The target is the gamma-butyrobetaine hydroxylase-like N-terminal domain-containing protein from the Bacteroidota/Chlorobiota group.

Target sequence: MEPIEITKIDGDKLKITWLDGFVSVISLKDLRDNCPCASCQGEQVGFKKFEPLKLDVIKPGTYEIDSIEPVGNYAIQIIWKDGHDTGIYSFEYLRQVMEKFGTKI

Starting nanobody sequence: QVQLQESGGGLVQPGGSLRLSCAASGGTSSSYAMSWVRQAPGEGREWVSSISLPTGILFYADSVKGRFTIARDNVKNTLYLLMDSLKSDDTAVYYCAKGDRTMKIGTFDHWGQGTQVTVSS

A model of the two together, with the target as the first chain:
Amino acid sequence: MEPIEITKIDGDKLKITWLDGFVSVISLKDLRDNCPCASCQGEQVGFKKFEPLKLDVIKPGTYEIDSIEPVGNYAIQIIWKDGHDTGIYSFEYLRQVMEKFGTKI
Amino acid sequence: QVQLQESGGGLVQPGGSLRLSCAASGGTSSSYAMSWVRQAPGEGREWVSSISLPTGILFYADSVKGRFTIARDNVKNTLYLLMDSLKSDDTAVYYCAKGDRTMKIGTFDHWGQGTQVTVSS
């Protein structure tokens, strides 16, 4: 269960093709909102949750990909343009996210 | 030292196809990715496609989705870009590059000299 192709779509989506033939498209918002790192509520950092909706909740680049880096043979790291880079999506977890939040093609 | 040399560019009609090649030679590199980047006249550089060397995962920009295919021949140490359904917007100098990241042009540390692709009716 491995990704074989990753394509940017429409400026705000990612299409991922898997070795077993599964293909799904996910919005960058949904991908970021499901970042597996402990502090990823970067959208949901604790002090942001304590504050009423402040204008700085939406930082520039929060939903824009800077790069995607393979990690070993088992994961990708997504580096976002707001500087968030601690999200390492195992292929297993990434597949679950794509199945749950993506649109199957 | 890694040396990169592109070839295969030329003049082609809209809807046509080309295959670009990038021969890599020189020392062993620890680079994690090989990429194609293009630069149209008077414009900045645009990332087109990458292949991750550890995993074989292929990456494509939106502008080329479904039309371009990146491939690598490990035996010949050659990177390819197969371009189909070419449009005038694809006219550019195409560069092969190596680095540790995909997509992020500023991190690429070795570049070829470029090959011109011109799509005109």
């Amino acid at each position: 269960m491995e990704p074989i192709e990753i394509t940017k779509i429409d400026g705000d989506k990612l299409k991922i093709t898997w070795l077993d033939g599964f293909v799904s498209v996910i919005s960058l918002k949904d991908l970021r909102d499901n970042c597996p790192c402990a502090s990823c509520q970067g959208e949901q950092v604790g002090f942001k949750k304590f504050e009423p909706l402040k204008l700085d909740v939406i930082k520039p680049g929060t939903y824009e990909i800077d790069s995607i880096e393979p990690v070993g043979n088992y994961a990708i790291q997504i580096i976002w343009k707001d500087g968030h880079d601690t999200g390492i999506y195992s292929f297993e977890y990434l597949r679950q996210v794509m199945e749950k939040f993506g649109t199957k093609i | 030292q890694v040396q990169l040399q592109e070839s295969g560019g030329g003049l082609v009609q809209p809807g046509g196809s080309l295959r670009l090649s990038c021969a890599a030679s020189g020392g062993t590199s620890s680079s994690y990715a090989m990429s194609w980047v293009r630069q149209a006249p008077g414009e900045g550089r645009e990332w087109v496609s990458s292949i991750s060397l550890p995993t074989g995962i292929l990456f494509y920009a939106d502008s080329v989705k479904g039309r371009f295919t990146i491939a690598r021949d490990n035996v010949k140490n050659t990177l390819y870009l197969l371009m189909d359904s070419l449009k005038s917007d694809d006219t550019a100098v195409y560069y092969c590059a190596k680095g540790d990241r995909t997509m992020k042009i500023g991190t690429f540390d070795h570049w070829g000299q470029g090959t011109q692709v011109t799509v005109s009716s």

Nothing here is measured: all structures and effects on binding are computed predictions.

## Mutant 1: I57V/L58S

As a variant of the starting design, the first parent, I57V/L58S is predicted to be a far weaker binder. The parent's I57 rests against target P3, I6 and F91, while its L58 touches target E5 and pairs backbones with I4 and I6. Both edits shrink these CDR2 side chains and may leave nonpolar surface uncovered, although the mutant cannot be placed reliably.

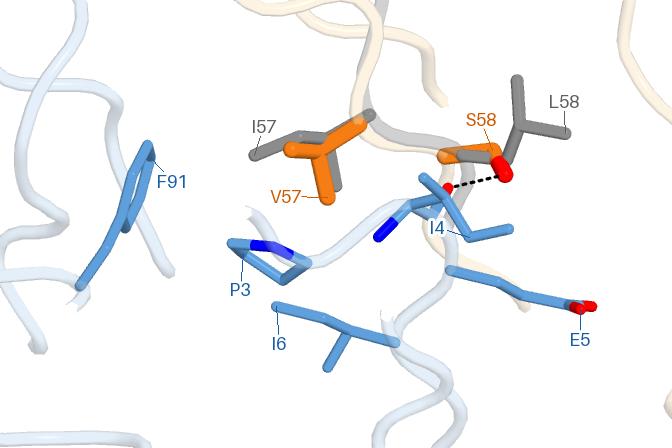
I57V/L58S beside target P3, I4, E5, I6 and F91, with old side chains gray, new ones orange and target residues blue. Here and below, any dashes link polar atoms that lie close in one sampled model; some don't hold up in repeat predictions, and the text doesn't count them.

## Mutant 2: L58Y/R101H

Once L58Y/R101H is made, the binder is expected to grip the target far more loosely than the parent does. Its Y58 keeps the backbone hydrogen bonds but loses contact with target E5. In CDR3, H101 still touches target E69 and adds a hydrogen bond to it. Histidine is mostly neutral, however, so attraction to this acidic region may fall.

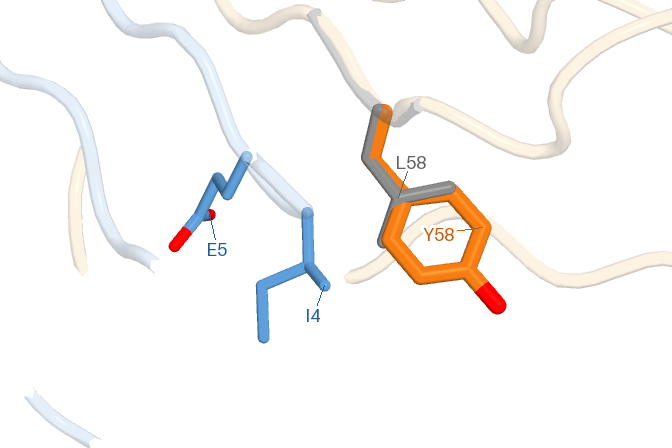
L58Y beside target I4 and E5.

## Mutant 3: I57M/R101L/T102N

Consider I57M/R101L/T102N. Relative to the parent, predicted affinity is greatly lowered. The parent's T102 hydrogen-bonds to the backbone of target I68, and its R101 lies against target E69. The edits alter both side chains and put a flexible methionine at the nonpolar contact made by binder I57. Without a dependable model of the complex, the cause remains open.

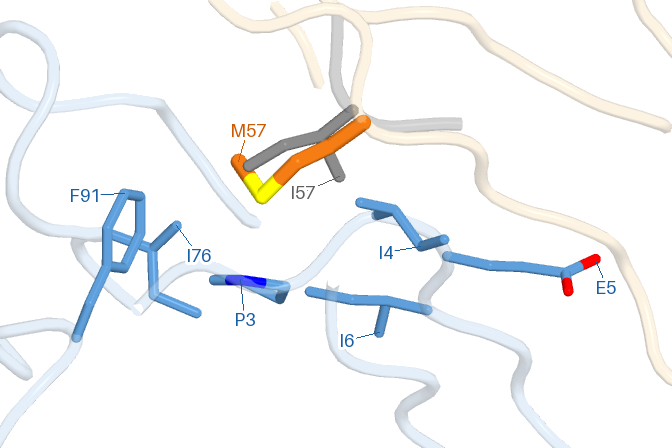
I57M among target P3, I6, I76 and F91.

## Mutant 4: L58N/F59V

L58N/F59V is modelled as a much weaker binder than the parent. The ring of binder F59 lies across target I6 and I68, a span that valine is probably too short to cover. Asparagine may also suit the paired strand less well than leucine. No trustworthy bound arrangement emerges to test either idea.

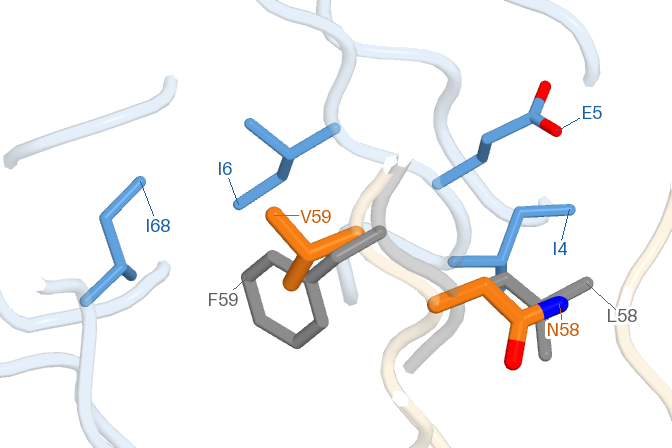
L58N/F59V beside target I4, E5, I6 and I68.

## Mutant 5: L58D/M103I/K104G

With L58D/M103I/K104G, the predicted grip is far looser than the parent's. Binder M103 originally contacts target K8, S67 and I68, and binder K104 forms a salt bridge with target D66. The new contacts are uncertain, but glycine cannot make that bridge, and aspartate at 58 could repel target E5.

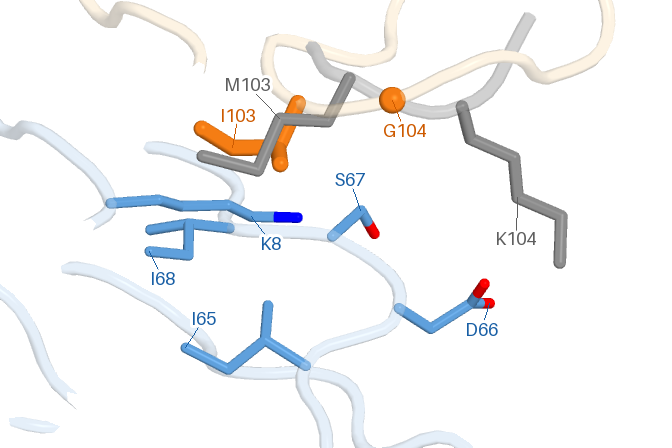
M103I/K104G laid onto the parent's pose, near target K8, D66, S67 and I68.

## Mutant 6: I57V/D100G/K104Q

For I57V/D100G/K104Q, computed affinity falls far below the parent's. Binder D100 only grazes target E69, so the likelier costs are a smaller side chain against target P3, I6 and F91 and the loss of the charge paired with target D66. The mutant has no well-defined position on the target, and the three effects cannot be separated.

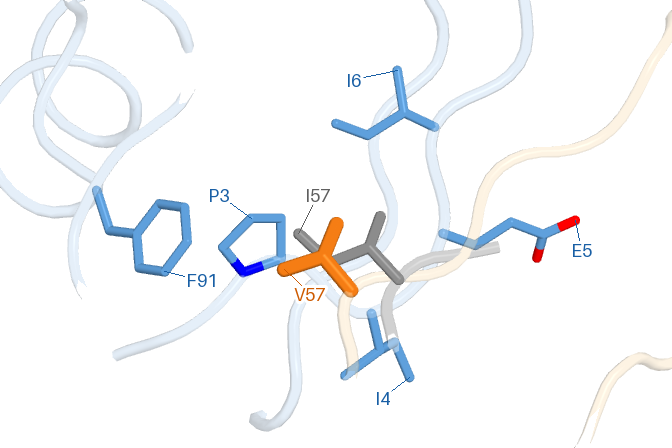
I57V beside target P3, I6 and F91.

## Mutant 7: S52K/M103V/K104E

As a variant of the parent, S52K/M103V/K104E is a far weaker predicted binder. A long lysine replaces the small serine against target P70, valine shortens the reach toward target K8 and I68, and glutamate puts a negative charge opposite target D66. Crowding, lost packing and repulsion are all plausible, though no reliable complex shows them.

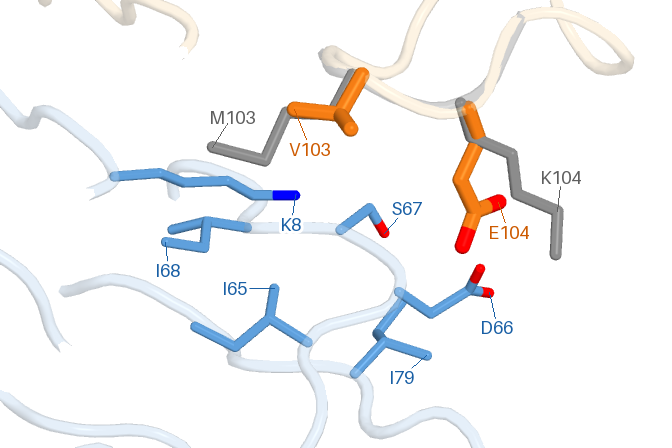
M103V/K104E superimposed on the parent's pose, near target K8, D66, S67 and I68.

## Mutant 8: T55S/L58F

Once T55S/L58F is made, the binder is predicted to hold the target more loosely than the parent does. Its S55 touches target P70, as threonine does, and its F58 retains both the contact with target E5 and the backbone bonds to I4 and I6. These unchanged contacts do not explain the decline.

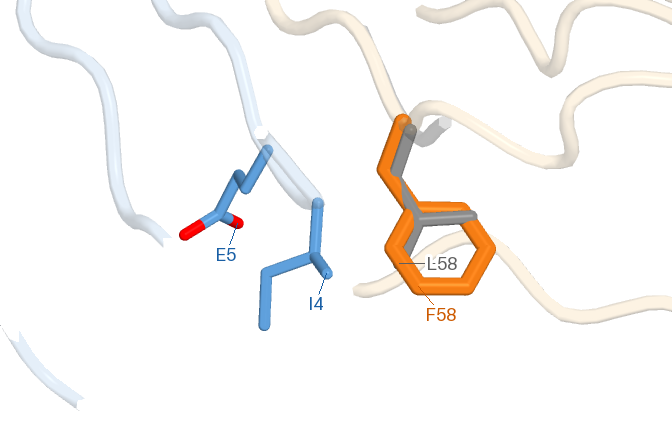
L58F beside target I4 and E5.

## Mutant 9: F59L/D100R/R101E

Consider F59L/D100R/R101E. Relative to the parent, modelled affinity is lowered. Binder L59 still meets target I6 and I68, and binder M103 gains contact with target I65. The new E101, however, sits close to the like-charged target E69, which R100, like the aspartate before it, hardly reaches. Repulsion is a reasonable inference, although losing the aromatic ring may contribute.

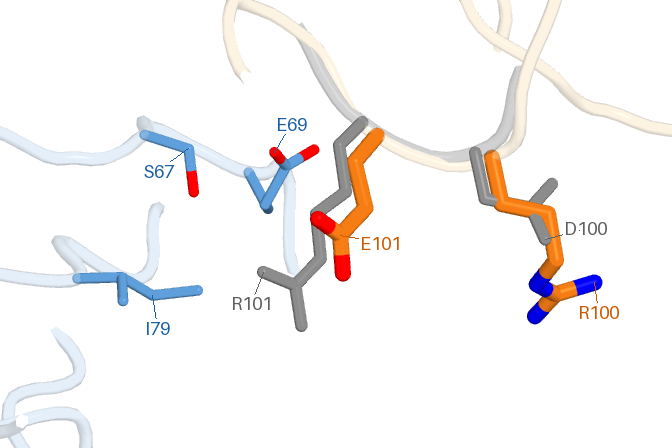
D100R/R101E near target S67, E69 and I79.

## Mutant 10: R101K/T102W

R101K/T102W is computed to be a much weaker binder than the parent. Lysine preserves the positive charge beside target E69, so suspicion falls on tryptophan. The parent's T102 is close enough to hydrogen-bond with target I68 and E69, and an indole ring may not fit there. The mutant's own contacts are unresolved.

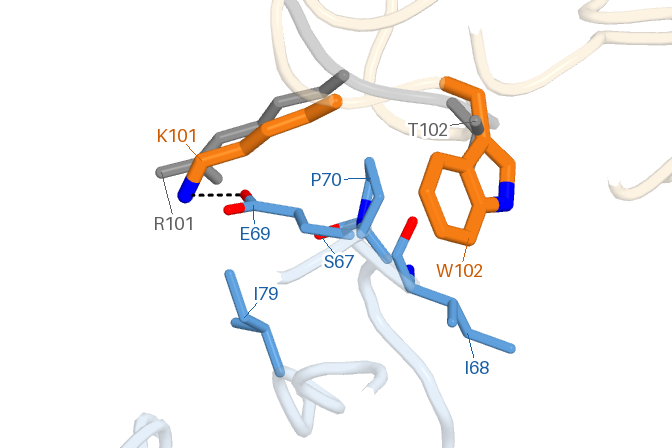
R101K/T102W near target S67, I68, E69 and P70.

## Mutant 11: G56F/I57M/T102H

After G56F/I57M/T102H, the binder is expected to grip far less tightly than the parent. Its G56 scarcely meets target I4, but glycine can permit turns that phenylalanine would strain. The other edits reshape the side chain against target P3 and I6 and introduce a ring beside target I68. Any of these could matter, as no convincing bound structure is obtained.

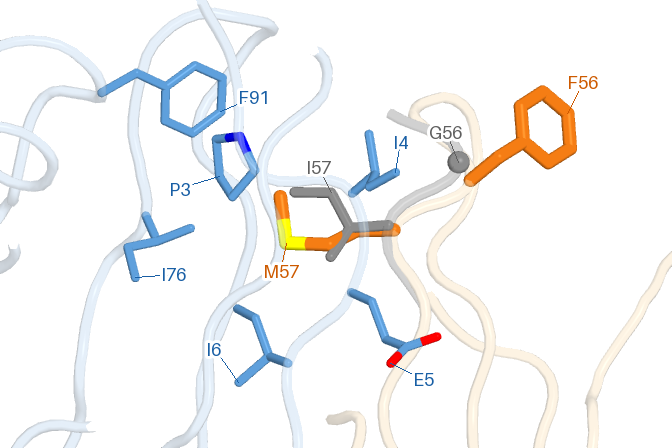
G56F/I57M beside target P3, I4, I6 and F91.

## Mutant 12: G56V/I57S/F59I

With G56V/I57S/F59I, predicted affinity drops steeply from the parent's. Binder I57 and F59 together cover target P3, I6, I68 and F91. A small polar serine and a shorter isoleucine probably cover this hydrophobic patch poorly, and valine may stiffen the preceding turn, but the mutant's placement is too uncertain to tell.

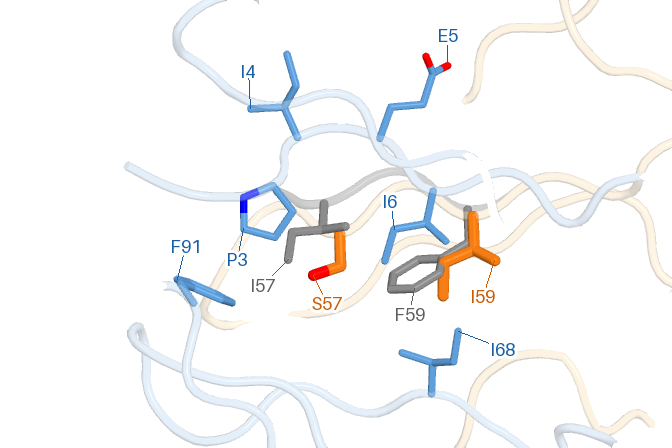
I57S/F59I beside target P3, I6, I68 and F91.

## Mutant 13: P54L/F59M

As a variant of the parent, still the starting design, P54L/F59M is a weaker predicted binder. Binder position 54 stays peripheral, brushing target G72 instead of N73. At 59, methionine keeps the contact with target I68 but loses I6, suggesting that a flat ring bridges the two better.

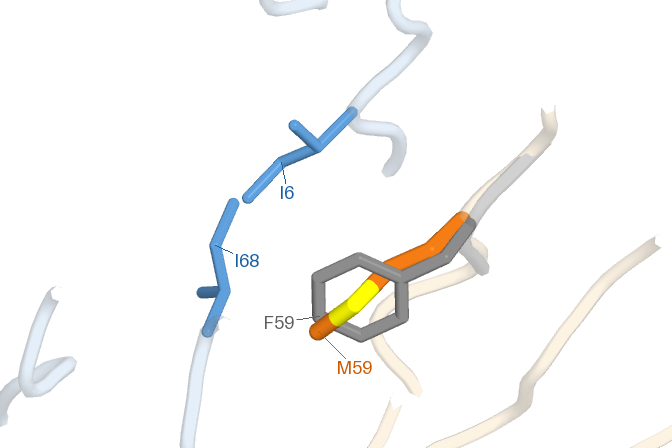
F59M beside target I6 and I68.

## Mutant 14: P54F/L58R

Once P54F/L58R is made, the binder is predicted to grip the target more tightly than the parent does. Where proline only skims target N73, F54 settles against target G72. Binder R58 keeps the backbone bonds to target I4 and I6, without leucine's contact with E5. Binder F59 gains target P70, while binder I57 loses target F91.

The ring's longer reach and a positive charge near acidic target E5 may both help, but neither edit is tested alone. This mutant becomes the parent.

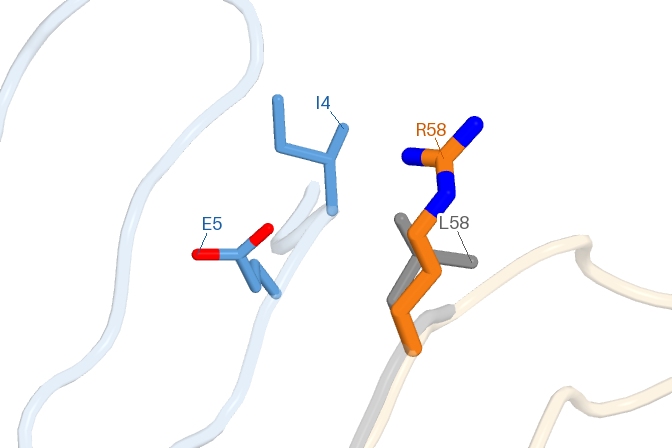
L58R beside target I4 and E5.

## Mutant 15: I57T/R101Y

Consider I57T/R101Y. Relative to the new parent, computed affinity is sharply lowered. That parent's R101 forms a salt bridge with target E69 and a hydrogen bond with target S67. Tyrosine cannot supply the charge, and threonine brings a hydroxyl toward nonpolar target P3 and I6. Both may be costly, though the mutant yields no credible complex.

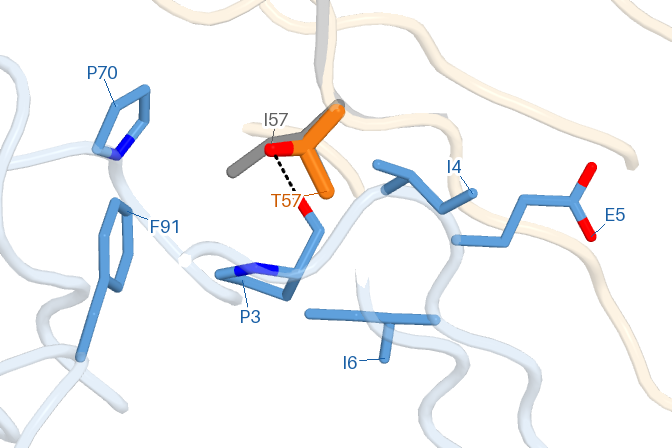
I57T near target P3, I6, P70 and F91.

## Mutant 16: I57L/T102V/F108Y

As a variant of the P54F/L58R parent, I57L/T102V/F108Y is predicted to be a stronger binder. Its L57 contacts target I4 and E5 as well as P3 and I6. V102 rests on target I68 and pairs with its backbone, replacing threonine's hydrogen bonds to I68 and E69. This suggests that compact shape matters more there than a hydroxyl. Binder position 108 makes no lasting target contact before or after.

Elsewhere, binder Y32 gains target E69, and binder S52 and F54 gain target P70 as F59 loses it. Binder D62 loses a hydrogen bond to target G11, and binder K65 its salt bridge with target D10. Better nonpolar packing may outweigh these losses, and all three edits are kept.

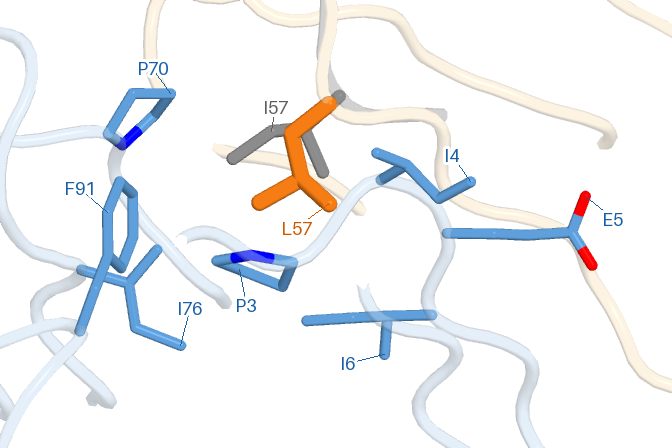
I57L beside target P3, I4, E5 and I6.

## The resulting design

The best design carries P54F/I57L/L58R/T102V/F108Y and is predicted to bind far better than the starting nanobody.

Final sequence: QVQLQESGGGLVQPGGSLRLSCAASGGTSSSYAMSWVRQAPGEGREWVSSISLFTGLRFYADSVKGRFTIARDNVKNTLYLLMDSLKSDDTAVYYCAKGDRVMKIGTYDHWGQGTQVTVSS

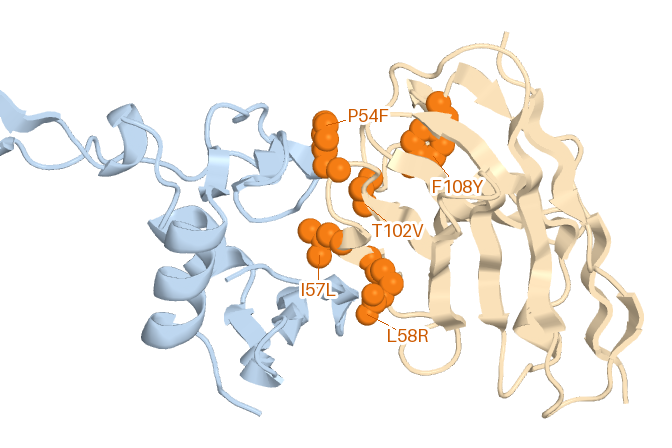
The final complex, with the target pale blue, the binder pale orange and side chains that differ from the start as orange spheres.

The predictions favor a binder that pairs its backbone, through positions 58 and 60, with target I4, I6 and K8, and covers the adjoining nonpolar surface. Binder L57 lies along target P3 to I6, F59 spans target I6 and I68, and F54 covers target P70 to G72. In CDR3, they favor compact valine at 102 against target I68, with methionine retained at 103. Positive side chains appear to suit the acidic border: in the final model, binder R58 forms a salt bridge with target E5, and binder R101 and K104 both pair with target D66.

The predictions disfavor mutants with smaller or polar residues or methionine at 57, no aromatic ring at 59, larger side chains at 102, or no positive charge at 101 or 104. At 58, arginine is the only replacement found in an improved mutant. Because every mutant combines edits, these preferences are inferences from combinations.